# Editing a nanobody against the carrier domain of nonribosomal peptide synthetase 2

The target is the carrier domain of nonribosomal peptide synthetase 2 from Cochliobolus heterostrophus.

Target sequence: SKTESEVRNILAHISKTPTENISPLTSIYQLGLDSISAVQIASALRSQGYTIKATDVLKHTTCNDLAEHLDQIS

Starting nanobody, numbered sequentially: QVQLQESGGGTVQPGGSLKLSCSAAPESISGIEYMGWFRQAPGQEREFVAGIFTEDGGPYYADSVKGRFTISRDNAMNAVYLQMNSVKAEDTAVYYCAAVRPTYYYSPTDIEIYWGQGTQVTVSS

Here is the predicted structure of the unmutated complex.
Amino acid sequence: SKTESEVRNILAHISKTPTENISPLTSIYQLGLDSISAVQIASALRSQGYTIKATDVLKHTTCNDLAEHLDQIS
Amino acid sequence: QVQLQESGGGTVQPGGSLKLSCSAAPESISGIEYMGWFRQAPGQEREFVAGIFTEDGGPYYADSVKGRFTISRDNAMNAVYLQMNSVKAEDTAVYYCAAVRPTYYYSPTDIEIYWGQGTQVTVSS
Repeated sequence: SKTESEVRNILAHISKTPTENISPLTSIYQLGLDSISAVQIASALRSQGYTIKATDVLKHTTCNDLAEHLDQIS
Repeated sequence: QVQLQESGGGTVQPGGSLKLSCSAAPESISGIEYMGWFRQAPGQEREFVAGIFTEDGGPYYADSVKGRFTISRDNAMNAVYLQMNSVKAEDTAVYYCAAVRPTYYYSPTDIEIYWGQGTQVTVSS
């Protein structure tokens, strides 16, 4: 989906991982990211118009799960 | 420029307790979303210890410290505390306080991360 692609691109940028190496089920922790990264992810998503907290990112740690959450709150 | 001041480090016996403190100056800096503790032992990469978010977030702990360390925060003072109990030799490290504020100046992933200078914790008998 468009939302999933946006999330994947954000995760790729922050983790310095090519987007082709990030699956819908890859978690932020598998990418070597941490709680500070959750702030970065939330900030990037807010800049795209989503209303989201870093703690929501920590509850929805895979690309697919986060994208589904973002679609439900939009 | 935001500066973080850590205190409370020192030498403690295995099984003992120690409380670390960190405060931001200027204290009224808005937009801090996260404060936490990281540590680095010689020859190791800096690792996450504990963190707490300003808005109903946390606390979060590394698996290695769960049940032994407690993080707490005073949002009015932009201060964070780490209560270290049941310490082990493996906890010996320089402990760094971190505060994180998102920005939107150049990139949607931009954040400002403020680090303290570190406080040494040494666990020795």

All structures and binding outcomes here are computed predictions, untested by experiment.

## 1. Phe53Trp, Tyr104Arg, Ile111Asn

When introduced into this binder, Phe53Trp, Tyr104Arg and Ile111Asn impair predicted binding. Phe53 in CDR2 normally rests on target Val39, Ala54, Thr55 and Leu58, while CDR3's Tyr104 and Ile111 lie against target Ser43 and Gln40. The variant cannot be placed reliably. Tryptophan may overfill that mostly nonpolar patch, though any of the edits could be responsible.

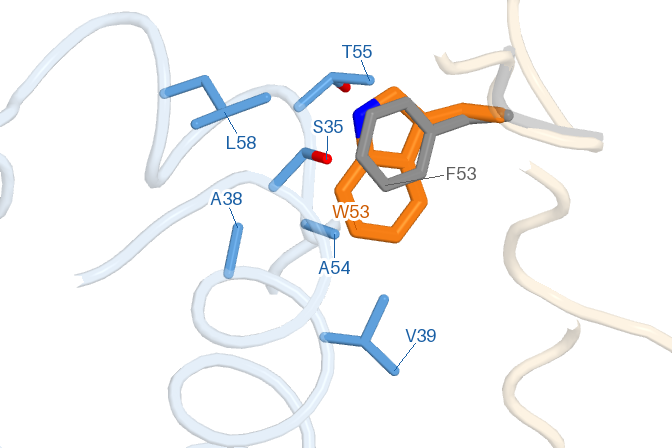
Phe53Trp overlaid on the earlier pose near target Val39 and Leu58, with the old side chain gray, the new one orange and target residues blue. Dashes in these pictures mark polar contacts in a single prediction; only those that persist from model to model count as bonds in the text.

## 2. Phe53Val, Pro102Ser, Thr103Gln, Tyr104His

Once Phe53Val, Pro102Ser, Thr103Gln and Tyr104His are adopted, the binder is predicted to bind more loosely. No dependable pose emerges. Valine covers less surface than phenylalanine, and serine replaces a proline resting on target Val39, so lost nonpolar contact is a plausible cause.

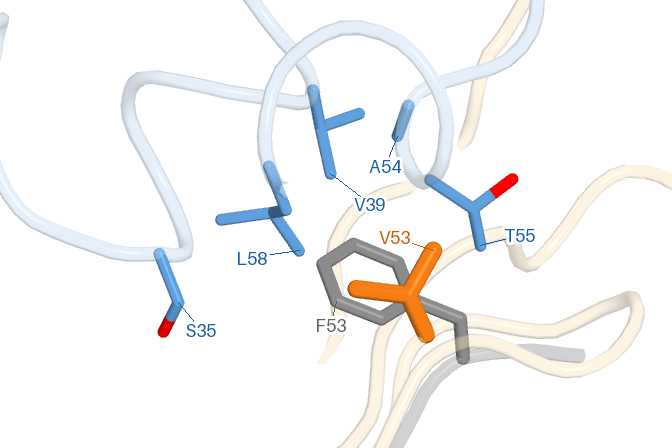
Phe53Val beside target Val39, Ala54, Thr55 and Leu58.

## 3. Tyr104Ser, Ile111Val

If the binder is given Tyr104Ser and Ile111Val, it will likely bind about as before, by prediction. Ser104 gives up the tyrosine's contact with target Ser43, while Val111 still meets target Gln40. The aromatic ring at 104 seems dispensable. The starting design remains the running best.

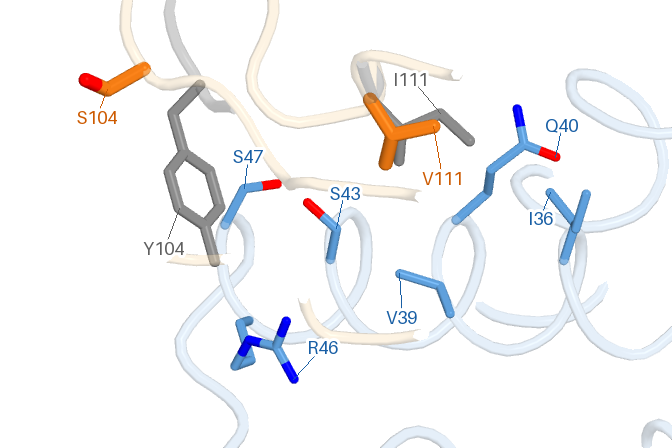
Ile111Val and Tyr104Ser near target Gln40 and Ser43.

## 4. Gly57Tyr, Tyr60Leu, Tyr104His, Ile113Gly

Benchmarked against the running best, the variant with Gly57Tyr, Tyr60Leu, Tyr104His and Ile113Gly ranks lower for predicted binding. Its placement is uncertain. Originally, Gly57 grazes target Thr55, Tyr60 leans on target Leu58 and Ile113 covers target Ile36. Crowding CDR2 or stripping that hydrophobic cover could each hurt.

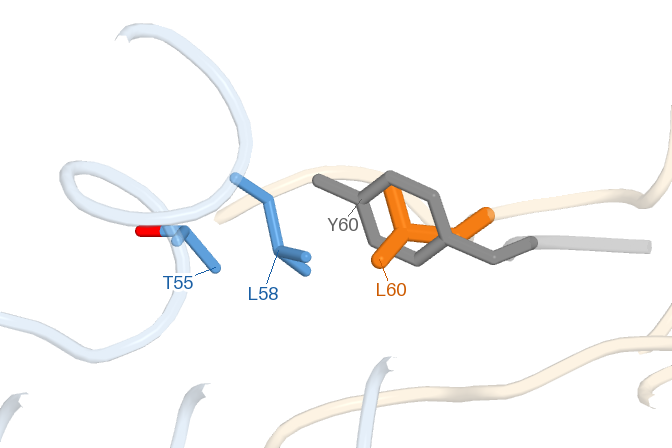
Tyr60Leu beside target Thr55 and Leu58.

## 5. Gly58Met, Tyr60Trp, Tyr104Pro

Introducing Gly58Met, Tyr60Trp and Tyr104Pro greatly improves predicted binding. Met58 reaches target Thr55, where glycine made no lasting contact. Trp60 keeps target Leu58 and adds Tyr29 and Ser35, while Pro104 only brushes target Ser43 and Ser47.

The binder's Glu55 and Asp56 also settle against target Lys53 and Thr55, respectively. Broader CDR2 contact may outweigh the packing lost at binder Val100 and Ile113. All three edits enter the running best.

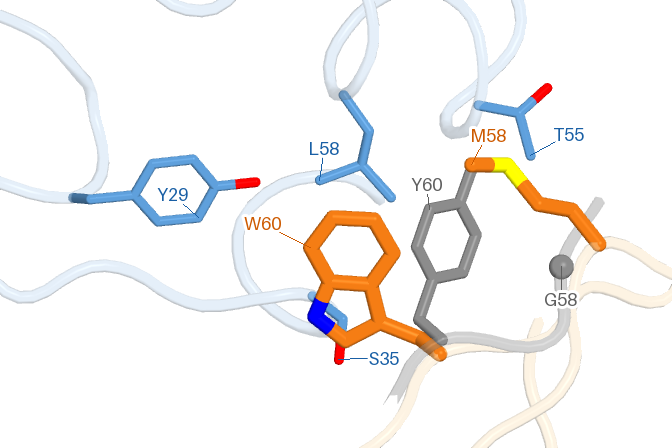
Tyr60Trp and Gly58Met with target Tyr29, Ser35, Thr55 and Leu58.

## 6. Ser30Pro, Trp60Arg

With Ser30Pro and Trp60Arg adopted, the binder is expected to bind more tightly. Arg60 hydrogen-bonds to target Tyr29 and still lies along Leu58, as suits a long chain with a polar tip. Binder Asp56 gains a salt bridge to target Lys53, although binder Tyr34 loses its hydrogen bond to target Ser35. Position 30 in CDR1 stays off the interface, so any effect there is presumably indirect. Both edits carry forward.

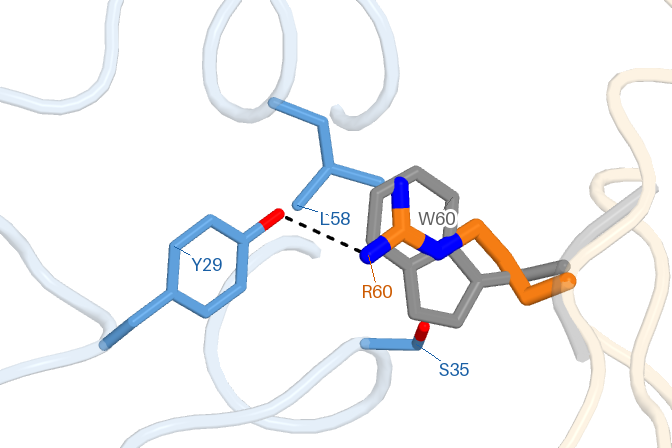
Trp60Arg beside target Tyr29, Ser35 and Leu58.

## 7. Pro102Ser, Pro104Gln, Pro108Leu

Given Pro102Ser, Pro104Gln and Pro108Leu, the binder is predicted to bind much worse. Pro102 had rested on target Ser43, and Pro108's backbone had hydrogen-bonded to target Ser43 and Ala44. Those contacts vanish, leaving Leu108 against target Ser47. The binder shifts, and its Asp56 loses target Lys53 and Thr55. Proline restricts the backbone, so these residues may hold CDR3 in a shape that fits the helix.

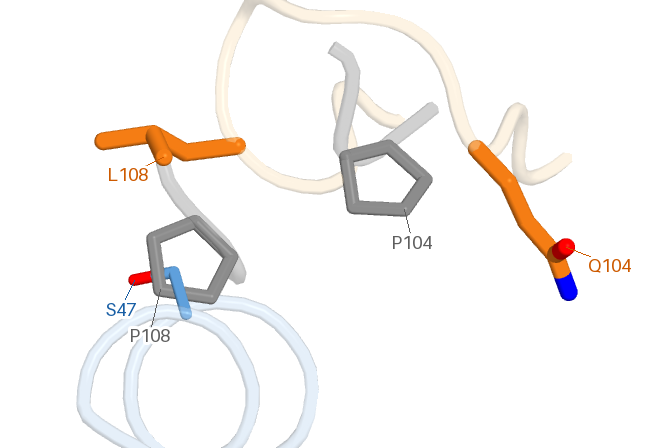
Pro108Leu and Pro104Gln near target Ser47, with the old binder laid onto the new pose.

## 8. Tyr34Leu, Phe53Tyr, Pro108Leu, Ile111Leu

Against the running best, Tyr34Leu, Phe53Tyr, Pro108Leu and Ile111Leu together rank far lower for predicted binding. No trustworthy pose is found. The edits look mostly conservative, but they disturb all three CDRs. Adding a hydroxyl to the tightly surrounded Phe53 ring and removing Pro108 are both plausible culprits.

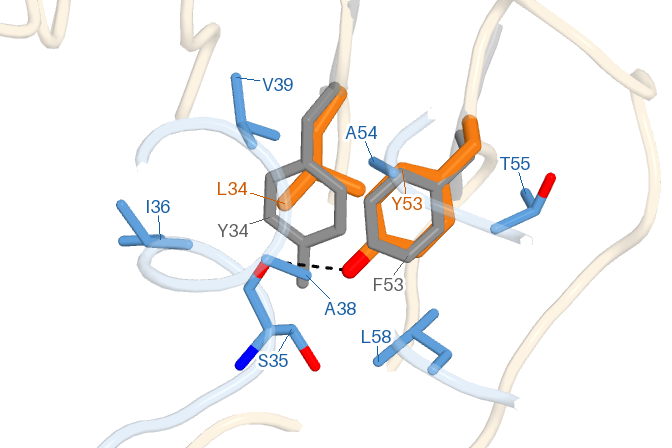
Phe53Tyr and Tyr34Leu near target Ser35, Ile36, Val39 and Leu58.

## 9. Asp56Glu, Met58Asn, Pro104Leu

In this binder, Asp56Glu, Met58Asn and Pro104Leu sharply impair predicted binding. Glu56 keeps the bonds to target Lys53 and Thr55 but comes close to the target's own Asp56, which is also negative. Asn58 scarcely reaches Thr55, and Leu104 only skims target Ser43. Binder Pro108 also loses its hydrogen bond to target Ala44. Repulsion and thinner packing may both contribute.

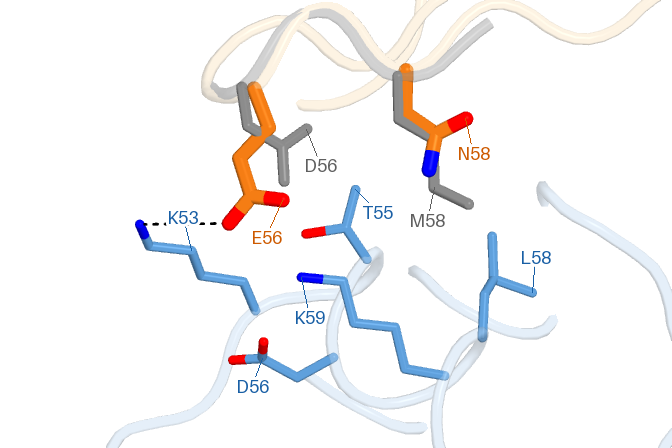
Asp56Glu and Met58Asn with target Lys53, Thr55 and Asp56.

## 10. Phe53Tyr, Ile111Gly, Ile113Leu

Once it carries Phe53Tyr, Ile111Gly and Ile113Leu, the binder is modelled as binding far more loosely. Tyr53 hydrogen-bonds to the backbone of target Ser35 and Leu113 packs against target Ile36, but Gly111 leaves target Gln40. The pose moves, costing binder Asp56 its bonds to target Lys53 and Thr55, and Met58 its hold on Thr55. The new contacts apparently cannot repay those losses.

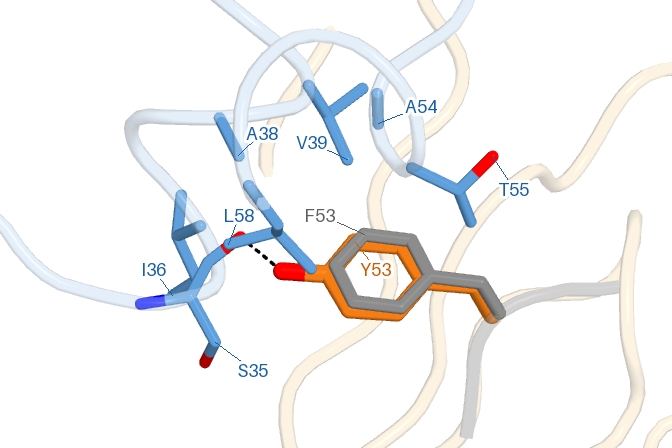
Phe53Tyr among target Ser35, Val39, Ala54, Thr55 and Leu58.

## 11. Glu33Leu, Asp56Asn, Ile111Tyr

If given Glu33Leu, Asp56Asn and Ile111Tyr, the binder is expected to bind much worse. The complex has no reliable pose. Glu33 in CDR1 and Asp56 had formed salt bridges to target Arg46 and Lys53, which neutral replacements cannot do. Tyrosine at 111 may also be too bulky beside target Gln40.

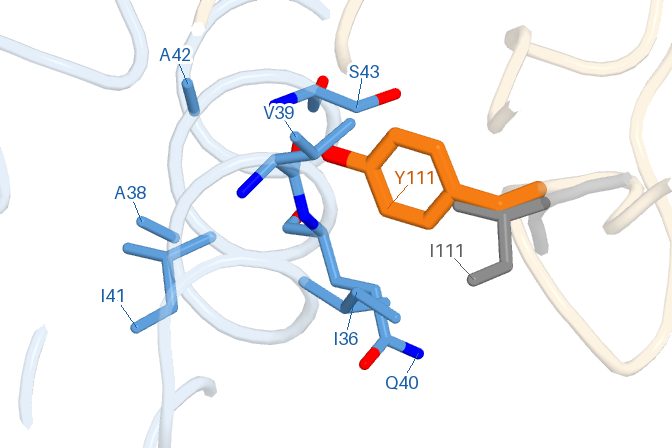
Ile111Tyr overlaid on the earlier pose near target Ile36, Val39 and Gln40.

## 12. Asp56Leu, Val100Lys

Compared with the running best, the Asp56Leu and Val100Lys variant ranks far lower for predicted binding. Its position is unresolved. Leucine cannot reproduce aspartate's bonds to target Lys53 and Thr55, and lysine brings charge to where CDR3's Val100 touched target Ile36. Each edit seems chemically mismatched to its surroundings.

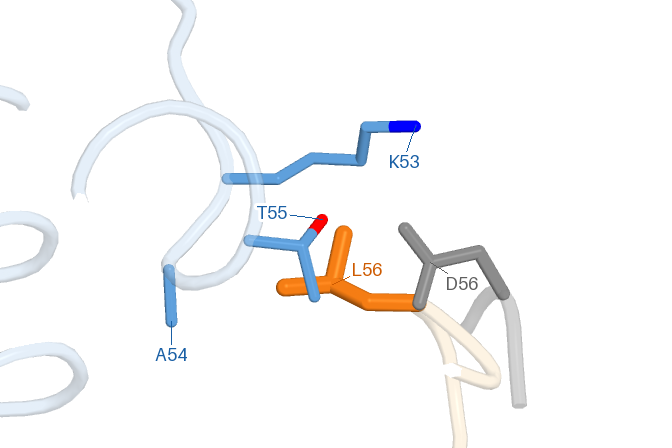
Asp56Leu overlaid on the earlier pose beside target Lys53, Ala54 and Thr55.

## 13. Met58Lys, Ser107Thr, Pro108Leu, Thr109Gln

Introduced together, Met58Lys, Ser107Thr, Pro108Leu and Thr109Gln severely impair predicted binding. Gln109 preserves threonine's contacts with target His13, Ile14 and Gln40, and Thr107 gives up only a glancing touch on His13. However, Leu108 again loses the backbone bonds to target Ser43 and Ala44, and Lys58 leaves target Thr55. Binder Asp56 and Arg60 lose their polar contacts too, suggesting damage at both ends of the interface.

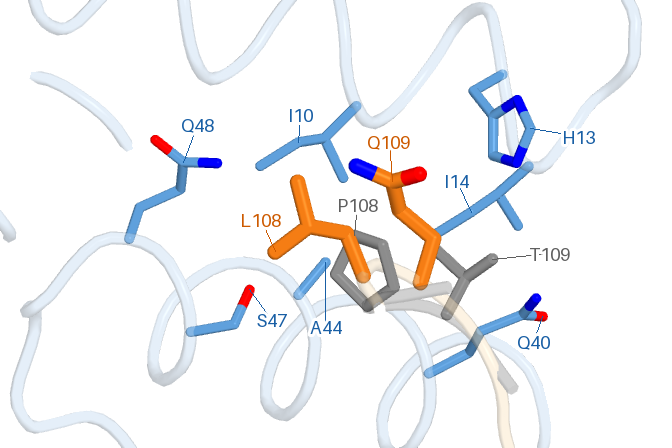
Thr109Gln and Pro108Leu near target His13, Ile14, Gln40, Ala44 and Ser47.

## 14. Tyr34Leu, Tyr106Arg

With Tyr34Leu and Tyr106Arg in place, the binder is predicted to bind about as before. Leu34 covers target Ser35 and Ile36 as tyrosine did, and neither residue at 106 steadily touches the target. Leucine thus looks tolerable at 34, making it an unlikely cause of the drop in variant 8. The running best is unchanged.

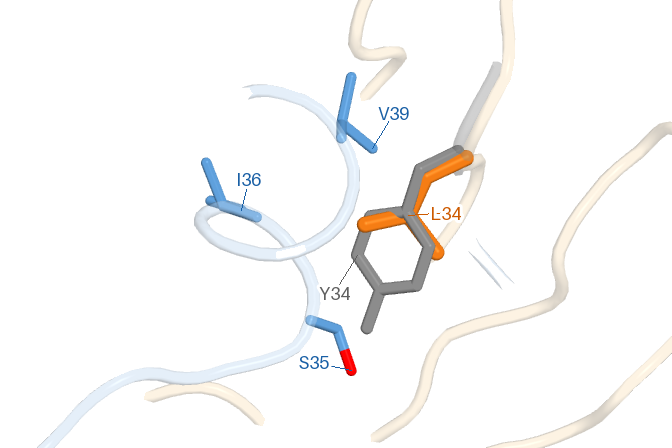
Tyr34Leu beside target Ser35, Ile36 and Val39.

## 15. Tyr34Arg, Pro104Gly

Given Tyr34Arg and Pro104Gly, the binder is expected to bind much worse. No convincing pose results. Arginine puts charge near the hydrophobic target Ile36, while glycine may loosen CDR3 even though Pro104 made little contact.

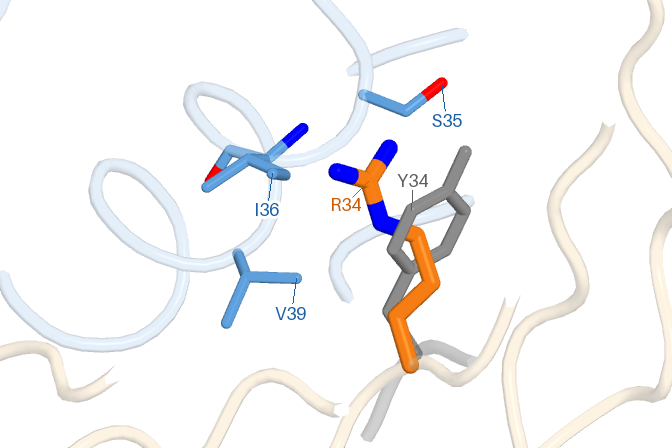
Tyr34Arg overlaid on the earlier pose near target Ser35, Ile36 and Val39.

## 16. Tyr34Ser, Asp56Glu, Pro102Asp

Set against the running best, the variant with Tyr34Ser, Asp56Glu and Pro102Asp ranks far lower for predicted binding. It cannot be docked with confidence. Serine probably covers little of target Ile36, Glu56 risks the repulsion seen in variant 9, and Asp102 replaces a proline lying against target Ser43.

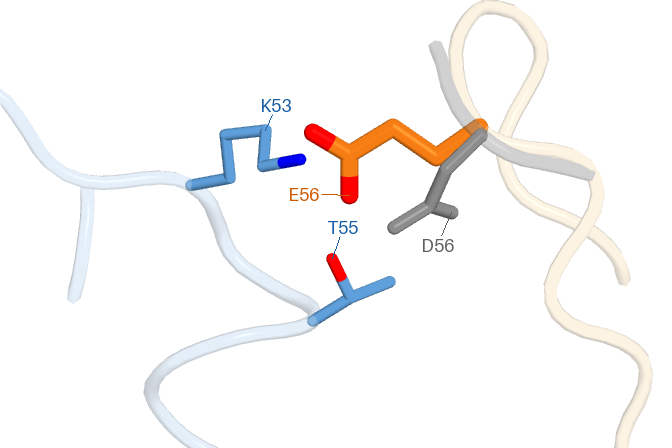
Asp56Glu overlaid on the earlier pose beside target Lys53 and Thr55.

## 17. Pro59Thr, Arg60Tyr

When introduced, Pro59Thr and Arg60Tyr impair predicted binding. Tyr60 still meets target Leu58 but lacks arginine's hydrogen bond to Tyr29. Position 59 makes no lasting contact either way, so the edit at 60 is the likelier cause, even though binder Tyr34 regains its bond to target Ser35.

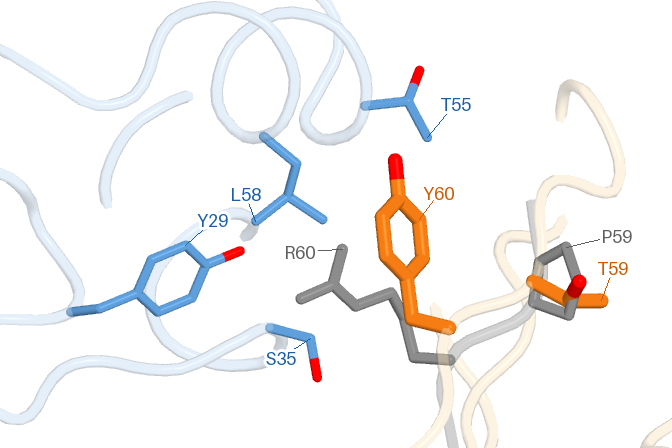
Arg60Tyr and Pro59Thr near target Tyr29 and Leu58.

## 18. Ile32Val, Tyr34Leu, Glu55Ser, Pro59Thr

Once Ile32Val, Tyr34Leu, Glu55Ser and Pro59Thr are adopted, the binder is predicted to bind more tightly. Leu34 now reaches target Val39 as well as Ser35 and Ile36. Ser55 hydrogen-bonds to target Thr55, where glutamate had lain against Lys53, and binder Asp56 switches its salt bridge from target Lys53 to Lys59. Val32 and Thr59 stay off the interface.

Arg60 loses its bond to target Tyr29, so that bond is apparently not essential. Since Leu34 brought no gain in variant 14, the rearranged CDR2 may matter more. All four edits join the running best.

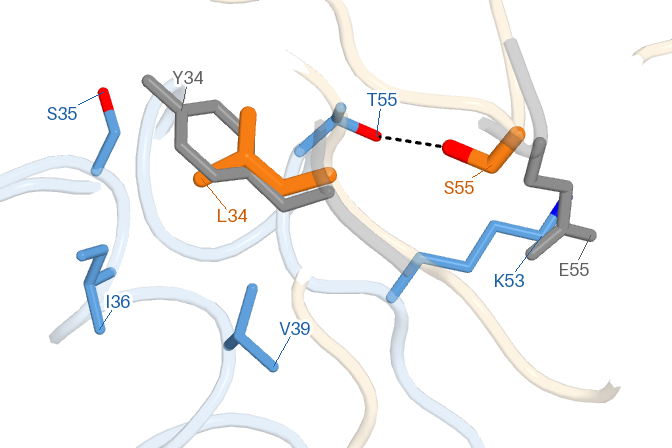
Tyr34Leu and Glu55Ser with target Ile36, Val39, Lys53 and Thr55.

## 19. Ser55Glu, Met58Gly

If given Ser55Glu and Met58Gly, the binder is expected to bind worse. Both restore starting residues. Glu55 returns to target Lys53 and forfeits the Thr55 hydrogen bond. Met58 had spanned target Thr55, Leu58 and Lys59, whereas glycine just grazes Thr55. Binder Asp56 loses its bridge to Lys59, and the return of Arg60's bond to target Tyr29 does not appear to compensate.

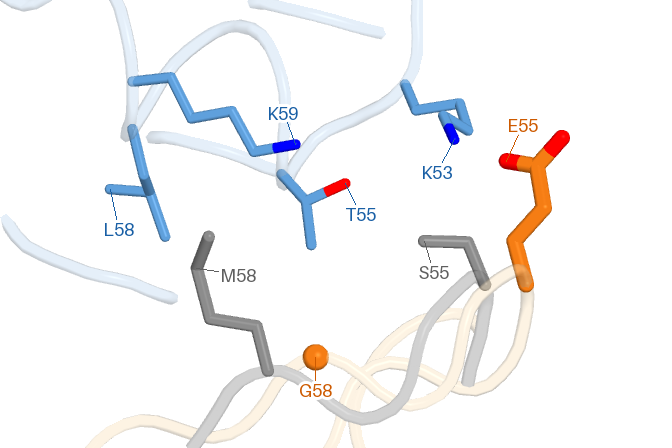
Met58Gly and Ser55Glu near target Lys53, Thr55, Leu58 and Lys59.

## The final design and what the target wants

Variant 18 is the best overall, with a confidently modelled interface and far better predicted binding than the start. It carries Ser30Pro, Ile32Val, Tyr34Leu, Glu55Ser, Gly58Met, Pro59Thr, Tyr60Arg and Tyr104Pro.

Final sequence: QVQLQESGGGTVQPGGSLKLSCSAAPESIPGVELMGWFRQAPGQEREFVAGIFTSDGMTRYADSVKGRFTISRDNAMNAVYLQMNSVKAEDTAVYYCAAVRPTPYYSPTDIEIYWGQGTQVTVSS

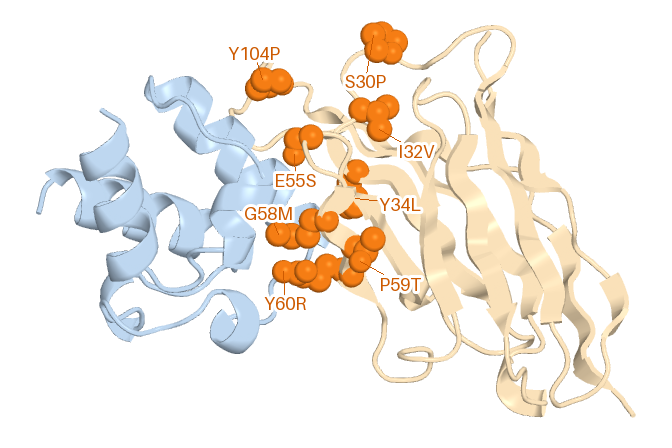
The final complex, with the target pale blue, the binder pale orange and side chains that differ from the start as orange spheres.

The predictions favor nonpolar cover for target Ile36, Val39, Ala54 and Leu58, supplied by binder Leu34, Phe53, Met58, Val100 and Pro102. Around that core, they favor Glu33 facing target Arg46, a short acid at 56 facing a target lysine, and a small hydroxyl at 55 for target Thr55. Arginine is favored at 60, though it keeps no steady contact in the final model.

In CDR3, they favor Pro108 with its backbone bonded to target Ser43 and Ala44, Thr109 against target His13 and Ile14, and isoleucine or valine at 111 against target Gln40.

Edits came in groups, so individual blame remains an inference. Still, the predictions argue against replacing Phe53, Asp56, Pro102 or Pro108, putting charge at 34 or 100, or swapping Met58 for something small or polar.